Designing a minibinder against a YqaJ domain protein from Nematostella vectensis

The surface our binder covers is a stretch of helices and flanking loops, largely hydrophobic with polar edges, on a YqaJ viral recombinase domain-containing protein from Nematostella vectensis. The binder has 74 residues and meets it with four strands.

Target sequence: MLYGIEEEPKAIALYEKCRNATVNESGLWVHADFPYLGASPDGLIFVDGKLDGIVEVKCLKILKTRTVKQLLDAASTELKATINQQCFKISDEKLVLRPTHAHYYQVQLQLLITNANYCDFVLHSGVGDPHIERIRKDERVQGEIIHHCYKIWKTVLVPEYFLMKVPRNLCPVIFNF

Starting binder: EIELASGTKTFTVKLDDEKYGDYTYTVTLSVKDSIDEDEDGNLYLVRVYKVKLKNKKTGAIIEFGSIIILKLPN

Predicted starting complex, target first:
């Protein structure tokens, strides 16, 4: 959405101020051992010349005019819809990203590829302080990503690299294993 | 960018995984094949593969993909 694109630089700047950090731009990262795995974090944090953490920013429409605190205090219908999508859970009046949601898996993929120590998952507010959850390596989720993406890559993508059936409106070949 | 071909297919894959057990994924595979040009007028074949895996038991979603780029002769 246009809001997210235009607001991301402001979100990064507010994050820098809140965490007293310097966020560097990121390009595309590719995993050294699994080159079909790529990720592009919203930002990088270096300490002593080494990558320390990554930043992922979400500029949700429901936070354009409100903070996460204001939404939680108001018990808004919009927040309930977000919870119903099982994107977040509420724990001690904080939003926490559910480990089964695509955003959590995307964060873990970014951590796997960059080998950063943490990802700050930032919910930007158009009007106040961001909500920040620091997410660390989850070996079970990363292992699942590695195993399942490799099997899909081998059985589906590799045949498709040669056959190009999907652009021809044909079903791809799936090797049994 | 000149698009040559594109398509998307959704299908089911069963995985037998010793560590994680049997899994069933709904797989959405998108493939886009195109020609792109850089600042110097060099032409490239660009093939973008996007994969979305949805675990049918847990609902977990994994997205990944690959890009193959080949420089074309002028």
């Amino acid at each position: 959405m246009l809001y997210g694109i235009e607001e991301e630089p402001k979100a990064i700047a507010l994050y820098e101020k809140c965490r007293n950090a310097t966020v560097n731009e990121s390009g595309l990262w590719v995993h050294a051992d699994f080159p079909y795995l790529g990720a592009s974090p919203d930002g990088l944090i270096f300490v002593d010349g080494k990558l320390d953490g990554i930043v992922e920013v979400k500029c949700l429409k429901i936070l354009k005019t409100r903070t996460v605190k204001q939404l939680l205090d108001a018990a808004s219908t919009e927040l309930k819809a977000t919870i119903n999508q099982q994107c977040f859970k509420i724990s001690d009046e904080k939003l926490v990203l559910r480990p089964t949601h695509a955003h959590y898996y995307q964060v873990q993929l970014q951590l796997l590829i960059t080998n950063a120590n943490y990802c700050d998952f930032v919910l930007h507010s158009g009007v106040g302080d961001p909500h920040i959850e620091r997410i660390r390596k989850d070996e079970r989720v990363q292992g699942e990503i590695i195993h399942h993406c490799y099997k899909i890559w081998k059985t589906v993508l590799v045949p498709e690299y040669f056959l190009m059936k999907v652009p021809r409106n044909l079903c791809p070949v799936i090797f049994n294993f | 960018e000149i698009e040559l071909a594109s398509g998307t297919k959704t299908f089911t894959v069963k995985l037998d995984d010793e560590k994680y057990g049997d899994y069933t994924y709904t797989v959405t595979l998108s493939v886009k094949d195109s020609i792109d040009e850089d600042e110097d007028g060099n032409l490239y074949l660009v093939r973008v593969y996007k994969v979305k895996l949805k675990n049918k038991k847990t609902g977990a979603i994994i997205e990944f993909g690959s890009i193959i780029i080949l420089k074309l002769p002028n």

Every structure and binding effect here, however believable, is computed rather than measured. Replacements are always in the binder, and each variant is compared with the best design so far, the current lead.

1. We begin with F11Y, V31A and E63D. Binder F11 rests on target V156, P172 and I174, V31 on E160, M164, V166 and P167, and E63 grazes Q106 and L109. The variant is expected to be a weaker binder. Tyrosine keeps the ring's contacts, but alanine loses E160 and M164, and binder K9 loses its hydrogen bond to target N169. Thinner loop coverage may contribute.

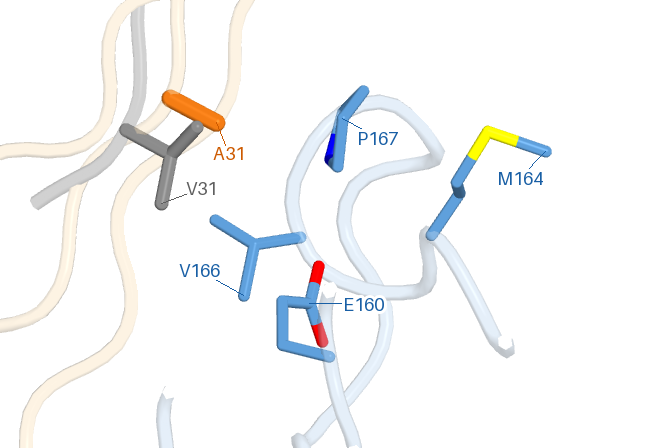
V31A beside target E160, M164, V166 and P167, with the old side chain gray, the new one orange and target residues blue. Each close-up shows one of several predicted models, with close polar atoms joined by dashes; only those that persist from model to model count as bonds in the text.

2. Next come V13K, L29A and I61V, at residues touching, respectively, target I152, the E160/V166/P172 patch and A102. The combination is predicted to be severely damaging. No reliable bound arrangement emerges. Putting a charge against I152 or shrinking the leucine could each disrupt hydrophobic packing.

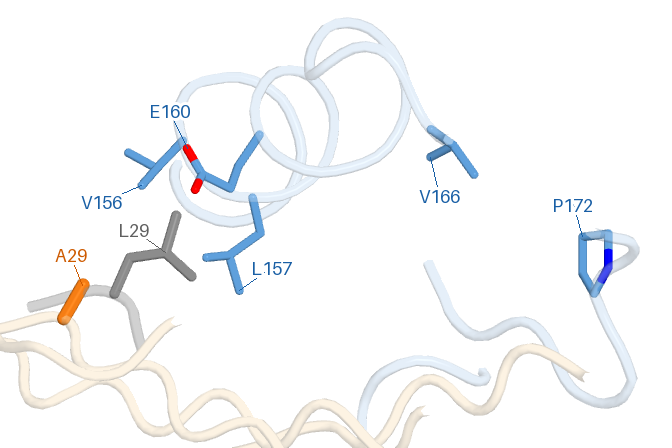
L29A with target V156, L157, E160, V166 and P172.

3. G7S, L29I and E63Y alter a glycine skimming target V166 and P167, that same leucine, and the glutamate near Q106 and L109. They are predicted to be tolerated, with no clear change. Serine hydrogen-bonds to target N169 and the V166 backbone, isoleucine retains only V166, and tyrosine grazes L109. Gains and losses may cancel.

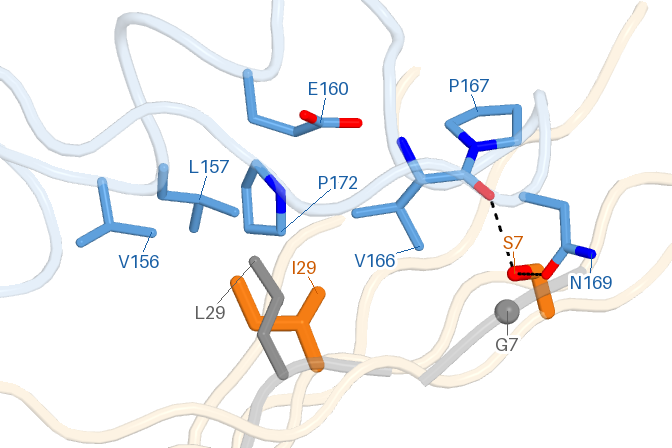
L29I and G7S near target V166, N169 and P172.

4. D17N changes a loop residue that hydrogen-bonds to target H147 and H148. Predicted binding is about the same. Asparagine keeps only the H147 bond and packs against that histidine, so the negative charge seems dispensable.

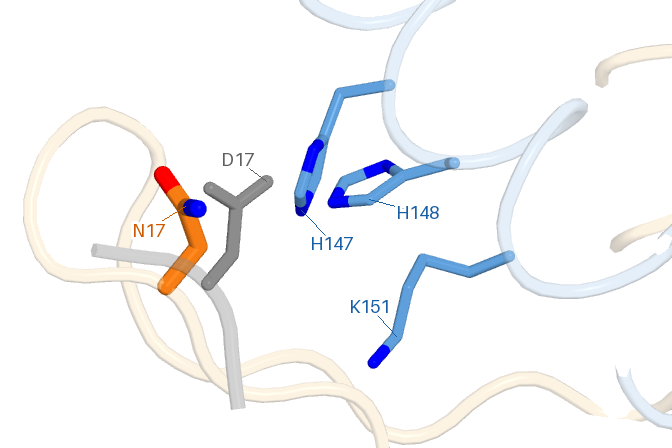
D17N with target H147, H148 and K151.

5. G7D and L29F revisit the positions near target V166, alongside S66D, where serine touches Y36 and hydrogen-bonds to Y161. We expect a much weaker binder. Aspartate 7 finds no stable partner, phenylalanine contacts L157 and E160 instead of the loop, and aspartate 66 keeps only the Y161 bond. Binder K9 also lets go of target V166 and N169, suggesting a loosened hold on that loop.

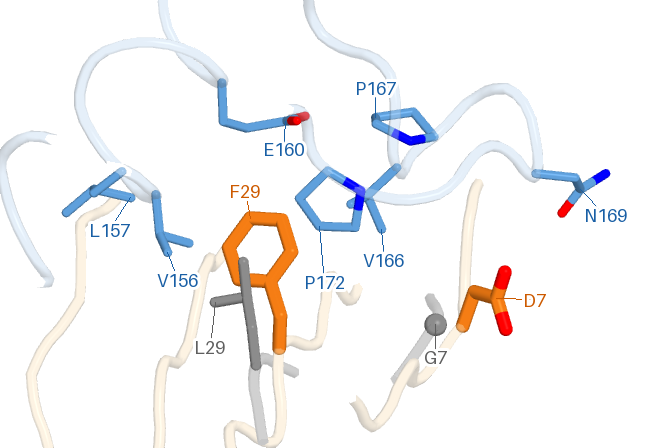
L29F and G7D near target L157, E160, V166 and N169.

6. Now take Y23L, V27W and I68M. The original residues contact target H148, I152 (only lightly) and Y161, respectively. The predicted damage is large, and the complex cannot be modelled with confidence. Tryptophan may be too bulky for a valine's place, but no contacts are available to test that idea.

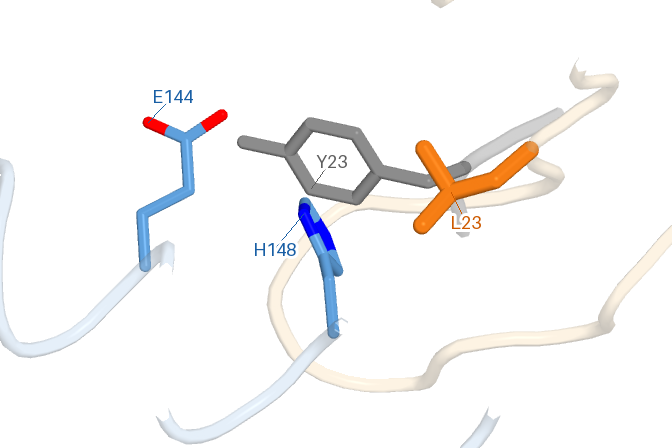
Y23L with target E144 and H148.

7. Y49V, I62V and G65M come together. Binder Y49 lies against target L157, E160 and Y161, I62 against Y105 and I145, and G65 makes a backbone hydrogen bond with Y36. This is expected to be a far weaker binder. Valine 49 scarcely reaches L157 and valine 62 loses I145, while methionine meets L28 and bonds to G38 through its backbone. The two smaller side chains plausibly leave gaps.

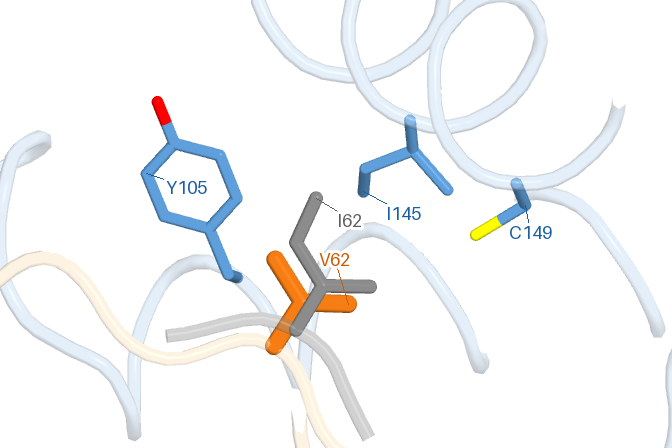
I62V with target Y105, I145 and C149.

8. G65I alone replaces the glycine whose backbone pairs with target Y36. It is predicted to be advantageous and becomes the current lead. Isoleucine packs against target L28, and the backbone bond moves to G38. A branched hydrophobic residue suits a strand and may steady this pairing. Methionine made the same contacts, which points suspicion in variant 7 toward the valines.

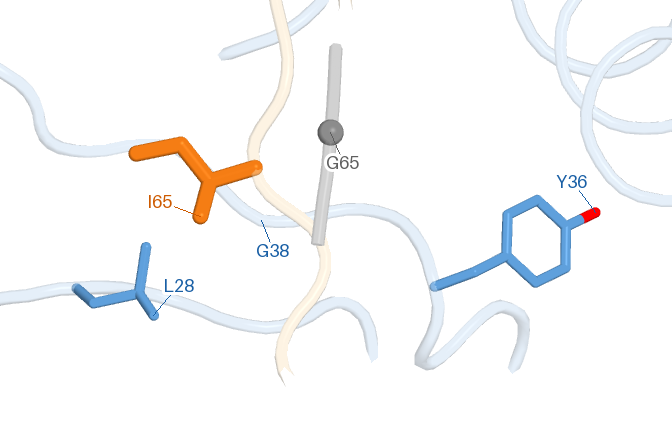
G65I with target L28, Y36 and G38.

9. S6L and A60P change a serine just brushing target P167 and an alanine against Y105. The pair is predicted to be tolerated, leaving the lead unchanged. Leucine packs on P167 and proline keeps Y105. Binder A5 and V31 lose P167, however, so contacts may simply be redistributed.

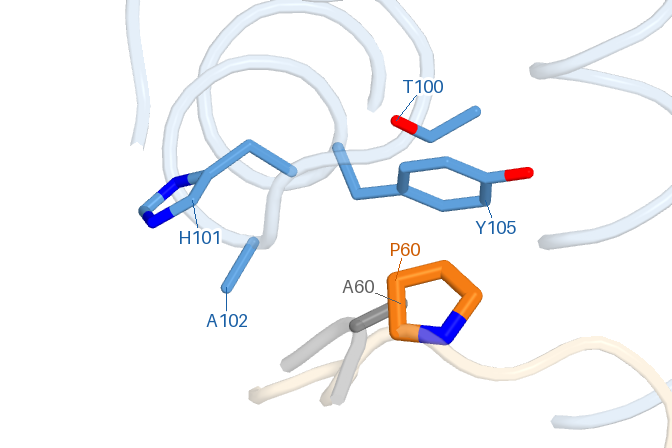
A60P with target T100, H101, A102 and Y105.

10. V48T and S66Q replace a valine with no lasting target contact and a serine that touches target Y36 and bonds to its backbone. The result is expected to be a stronger binder, and both replacements carry forward. Glutamine spans Y36 and Y161, hydrogen-bonding to the latter, while threonine stays off the target. Longer reach is an appealing explanation, although neither replacement is tested alone.

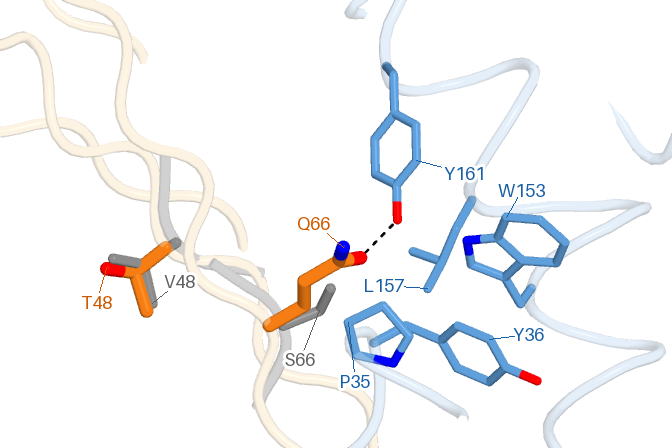
S66Q and V48T, with target P35, Y36, W153, L157 and Y161.

11. In T8V and I68E, the threonine lightly touches target V166 and the isoleucine packs against Y161. Together they are predicted to be highly damaging. Both contacts persist, so lost contacts do not explain it. Partly burying glutamate's charge against the aromatic ring may be costly.

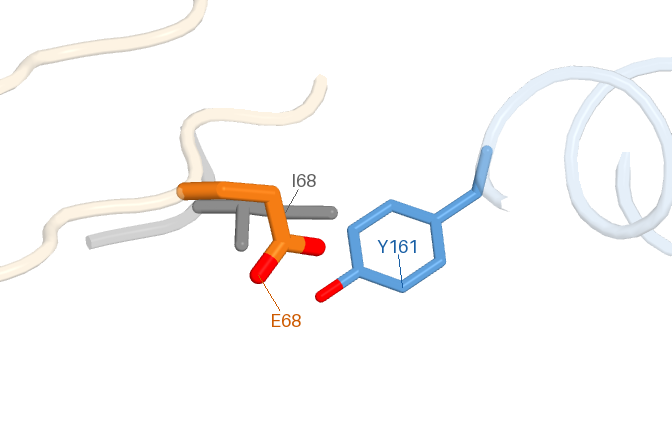
I68E with target Y161.

12. We turn to L15V, Y23D and D33Q. Binder L15 touches target H148 and K151, Y23 touches H148, and D33 has no steady partner in the current lead. The trio is predicted to be advantageous and gives us a new lead. Valine adds I152 and glutamine reaches M164. Aspartate keeps H148 but sits near the like-charged E144, so the added packing may outweigh some repulsion.

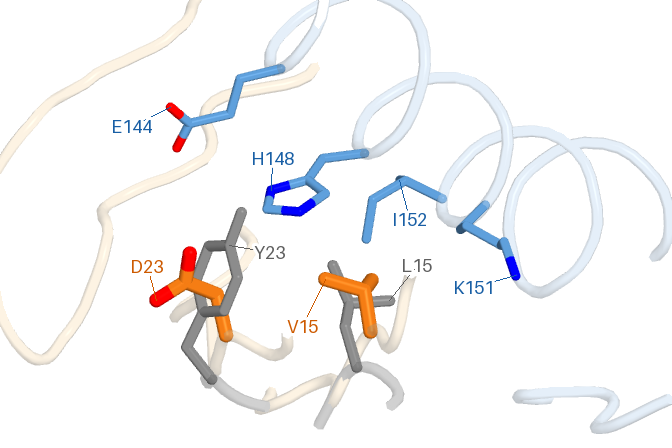
L15V and Y23D with target E144, H148, K151 and I152.

13. V31M and A60N change residues lying on target V166 and P167, and on Y105, respectively. Little difference in binding is expected, and the lead stays. Methionine gives up V166 while asparagine adds T100, perhaps an even trade.

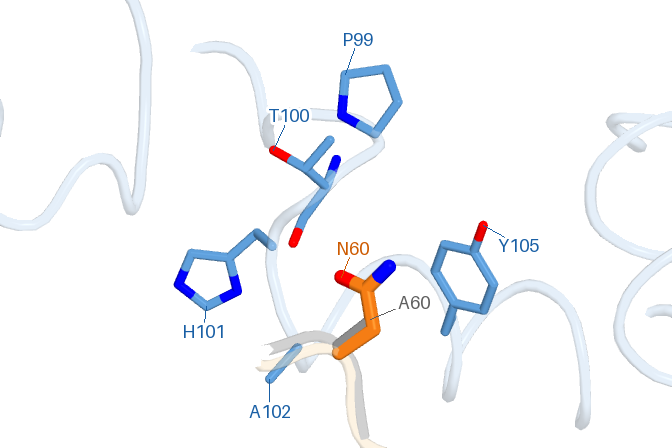
A60N near target T100, A102 and Y105.

14. F11S, Y25F and I61V alter the ring on target V156, P172 and I174, the tyrosine hydrogen-bonded to H148, and the isoleucine on A102. The prediction is a weaker binder. Serine hardly touches its patch, phenylalanine keeps H148 without the hydrogen bond, and valine retains A102. Losing either the ring or the hydroxyl could be responsible.

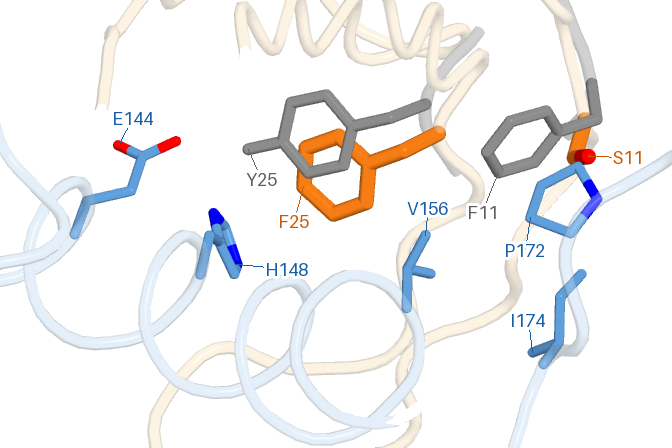
F11S and Y25F with target E144, H148, V156, P172 and I174.

15. R47Y replaces an arginine lying against target M164. It is predicted to be tolerated, without displacing the lead. Tyrosine makes the same contact, suggesting that this spot asks for packing more than charge.

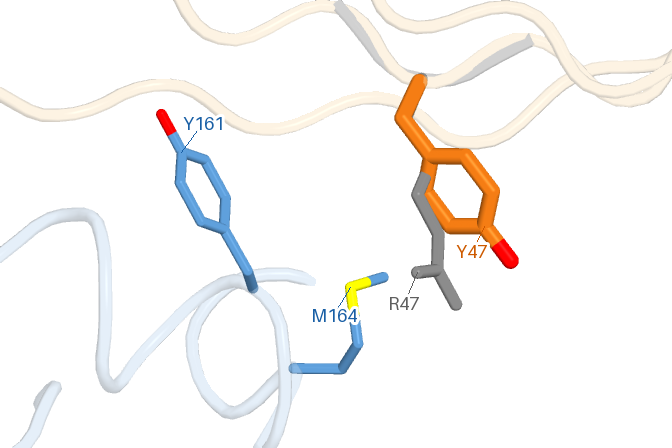
R47Y with target Y161 and M164.

16. Y49R changes the tyrosine now nestled against target L157, Y161 and M164. On its own, it is predicted to be damaging. Arginine keeps the first two and bonds to the L157 backbone, but loses M164, while binder Q66 loses its bond to Y161. A broad, uncharged ring probably fits this hydrophobic patch better, which also agrees with variant 7.

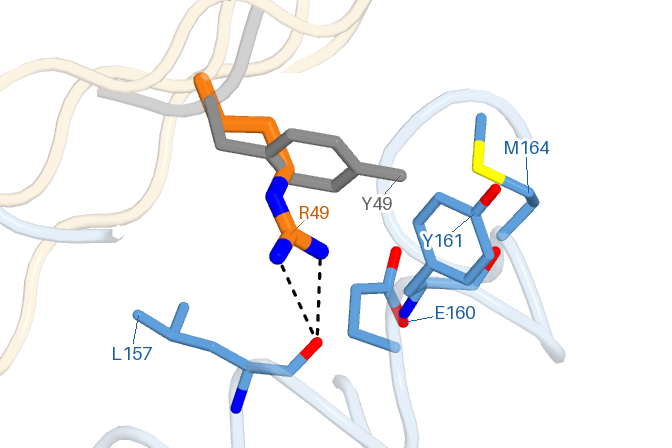
Y49R with target L157, E160, Y161 and M164.

17. A60S and I67Y change residues touching target Y105 and L28, respectively. Binding is expected to be essentially unchanged, so neither is kept. Both contacts survive, suggesting that these sites accept different side chains.

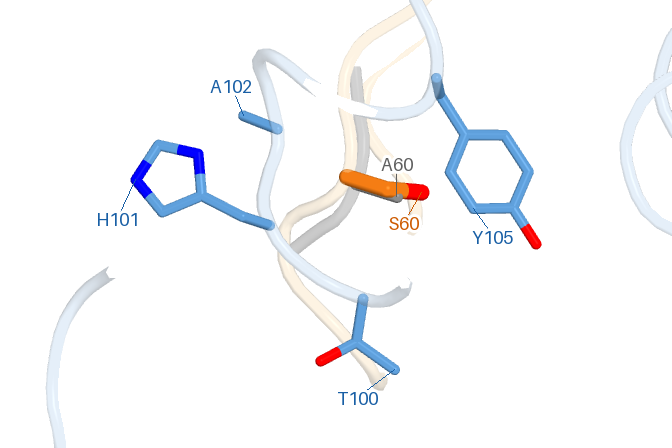
A60S with target T100, H101, A102 and Y105.

The best design overall is variant 12, carrying G65I, V48T, S66Q, L15V, Y23D and D33Q. It is expected to be a much stronger binder than the start, and its interface is modelled with confidence.

Final binder: EIELASGTKTFTVKVDDEKYGDDTYTVTLSVKQSIDEDEDGNLYLVRTYKVKLKNKKTGAIIEFIQIIILKLPN

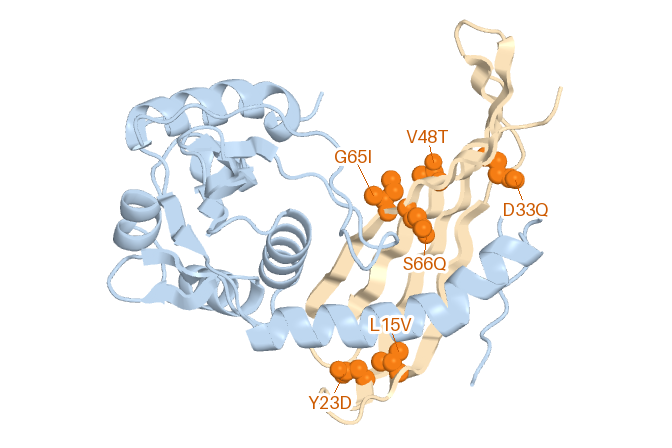
The final complex, with the target pale blue, the binder pale orange and side chains that differ from the start as orange spheres.

So what does this target want? The predictions favor a continuous hydrophobic face: binder F11 over target V156, P172 and I174, V13 and V15 at I152, L29 at L157 and V166, I62 and F64 around C149, and Y49 and I68 against Y161. The clearest single-replacement evidence supports isoleucine over glycine at binder position 65, paired with the target backbone at G38, and tyrosine over arginine at 49.

Around that face, the favored design places hydrogen bonds from binder K9 to target N169, Y25 to H148 and Q66 to Y161. Binder positions 17, 47, 60 and 67 appear more forgiving. The predictions argue against shrinking the packed residues at 11, 29, 49 and 62, adding charge at 13, 49 or 68, and placing a large ring at 27 or 29, though most of those warnings rest on replacements made in combination.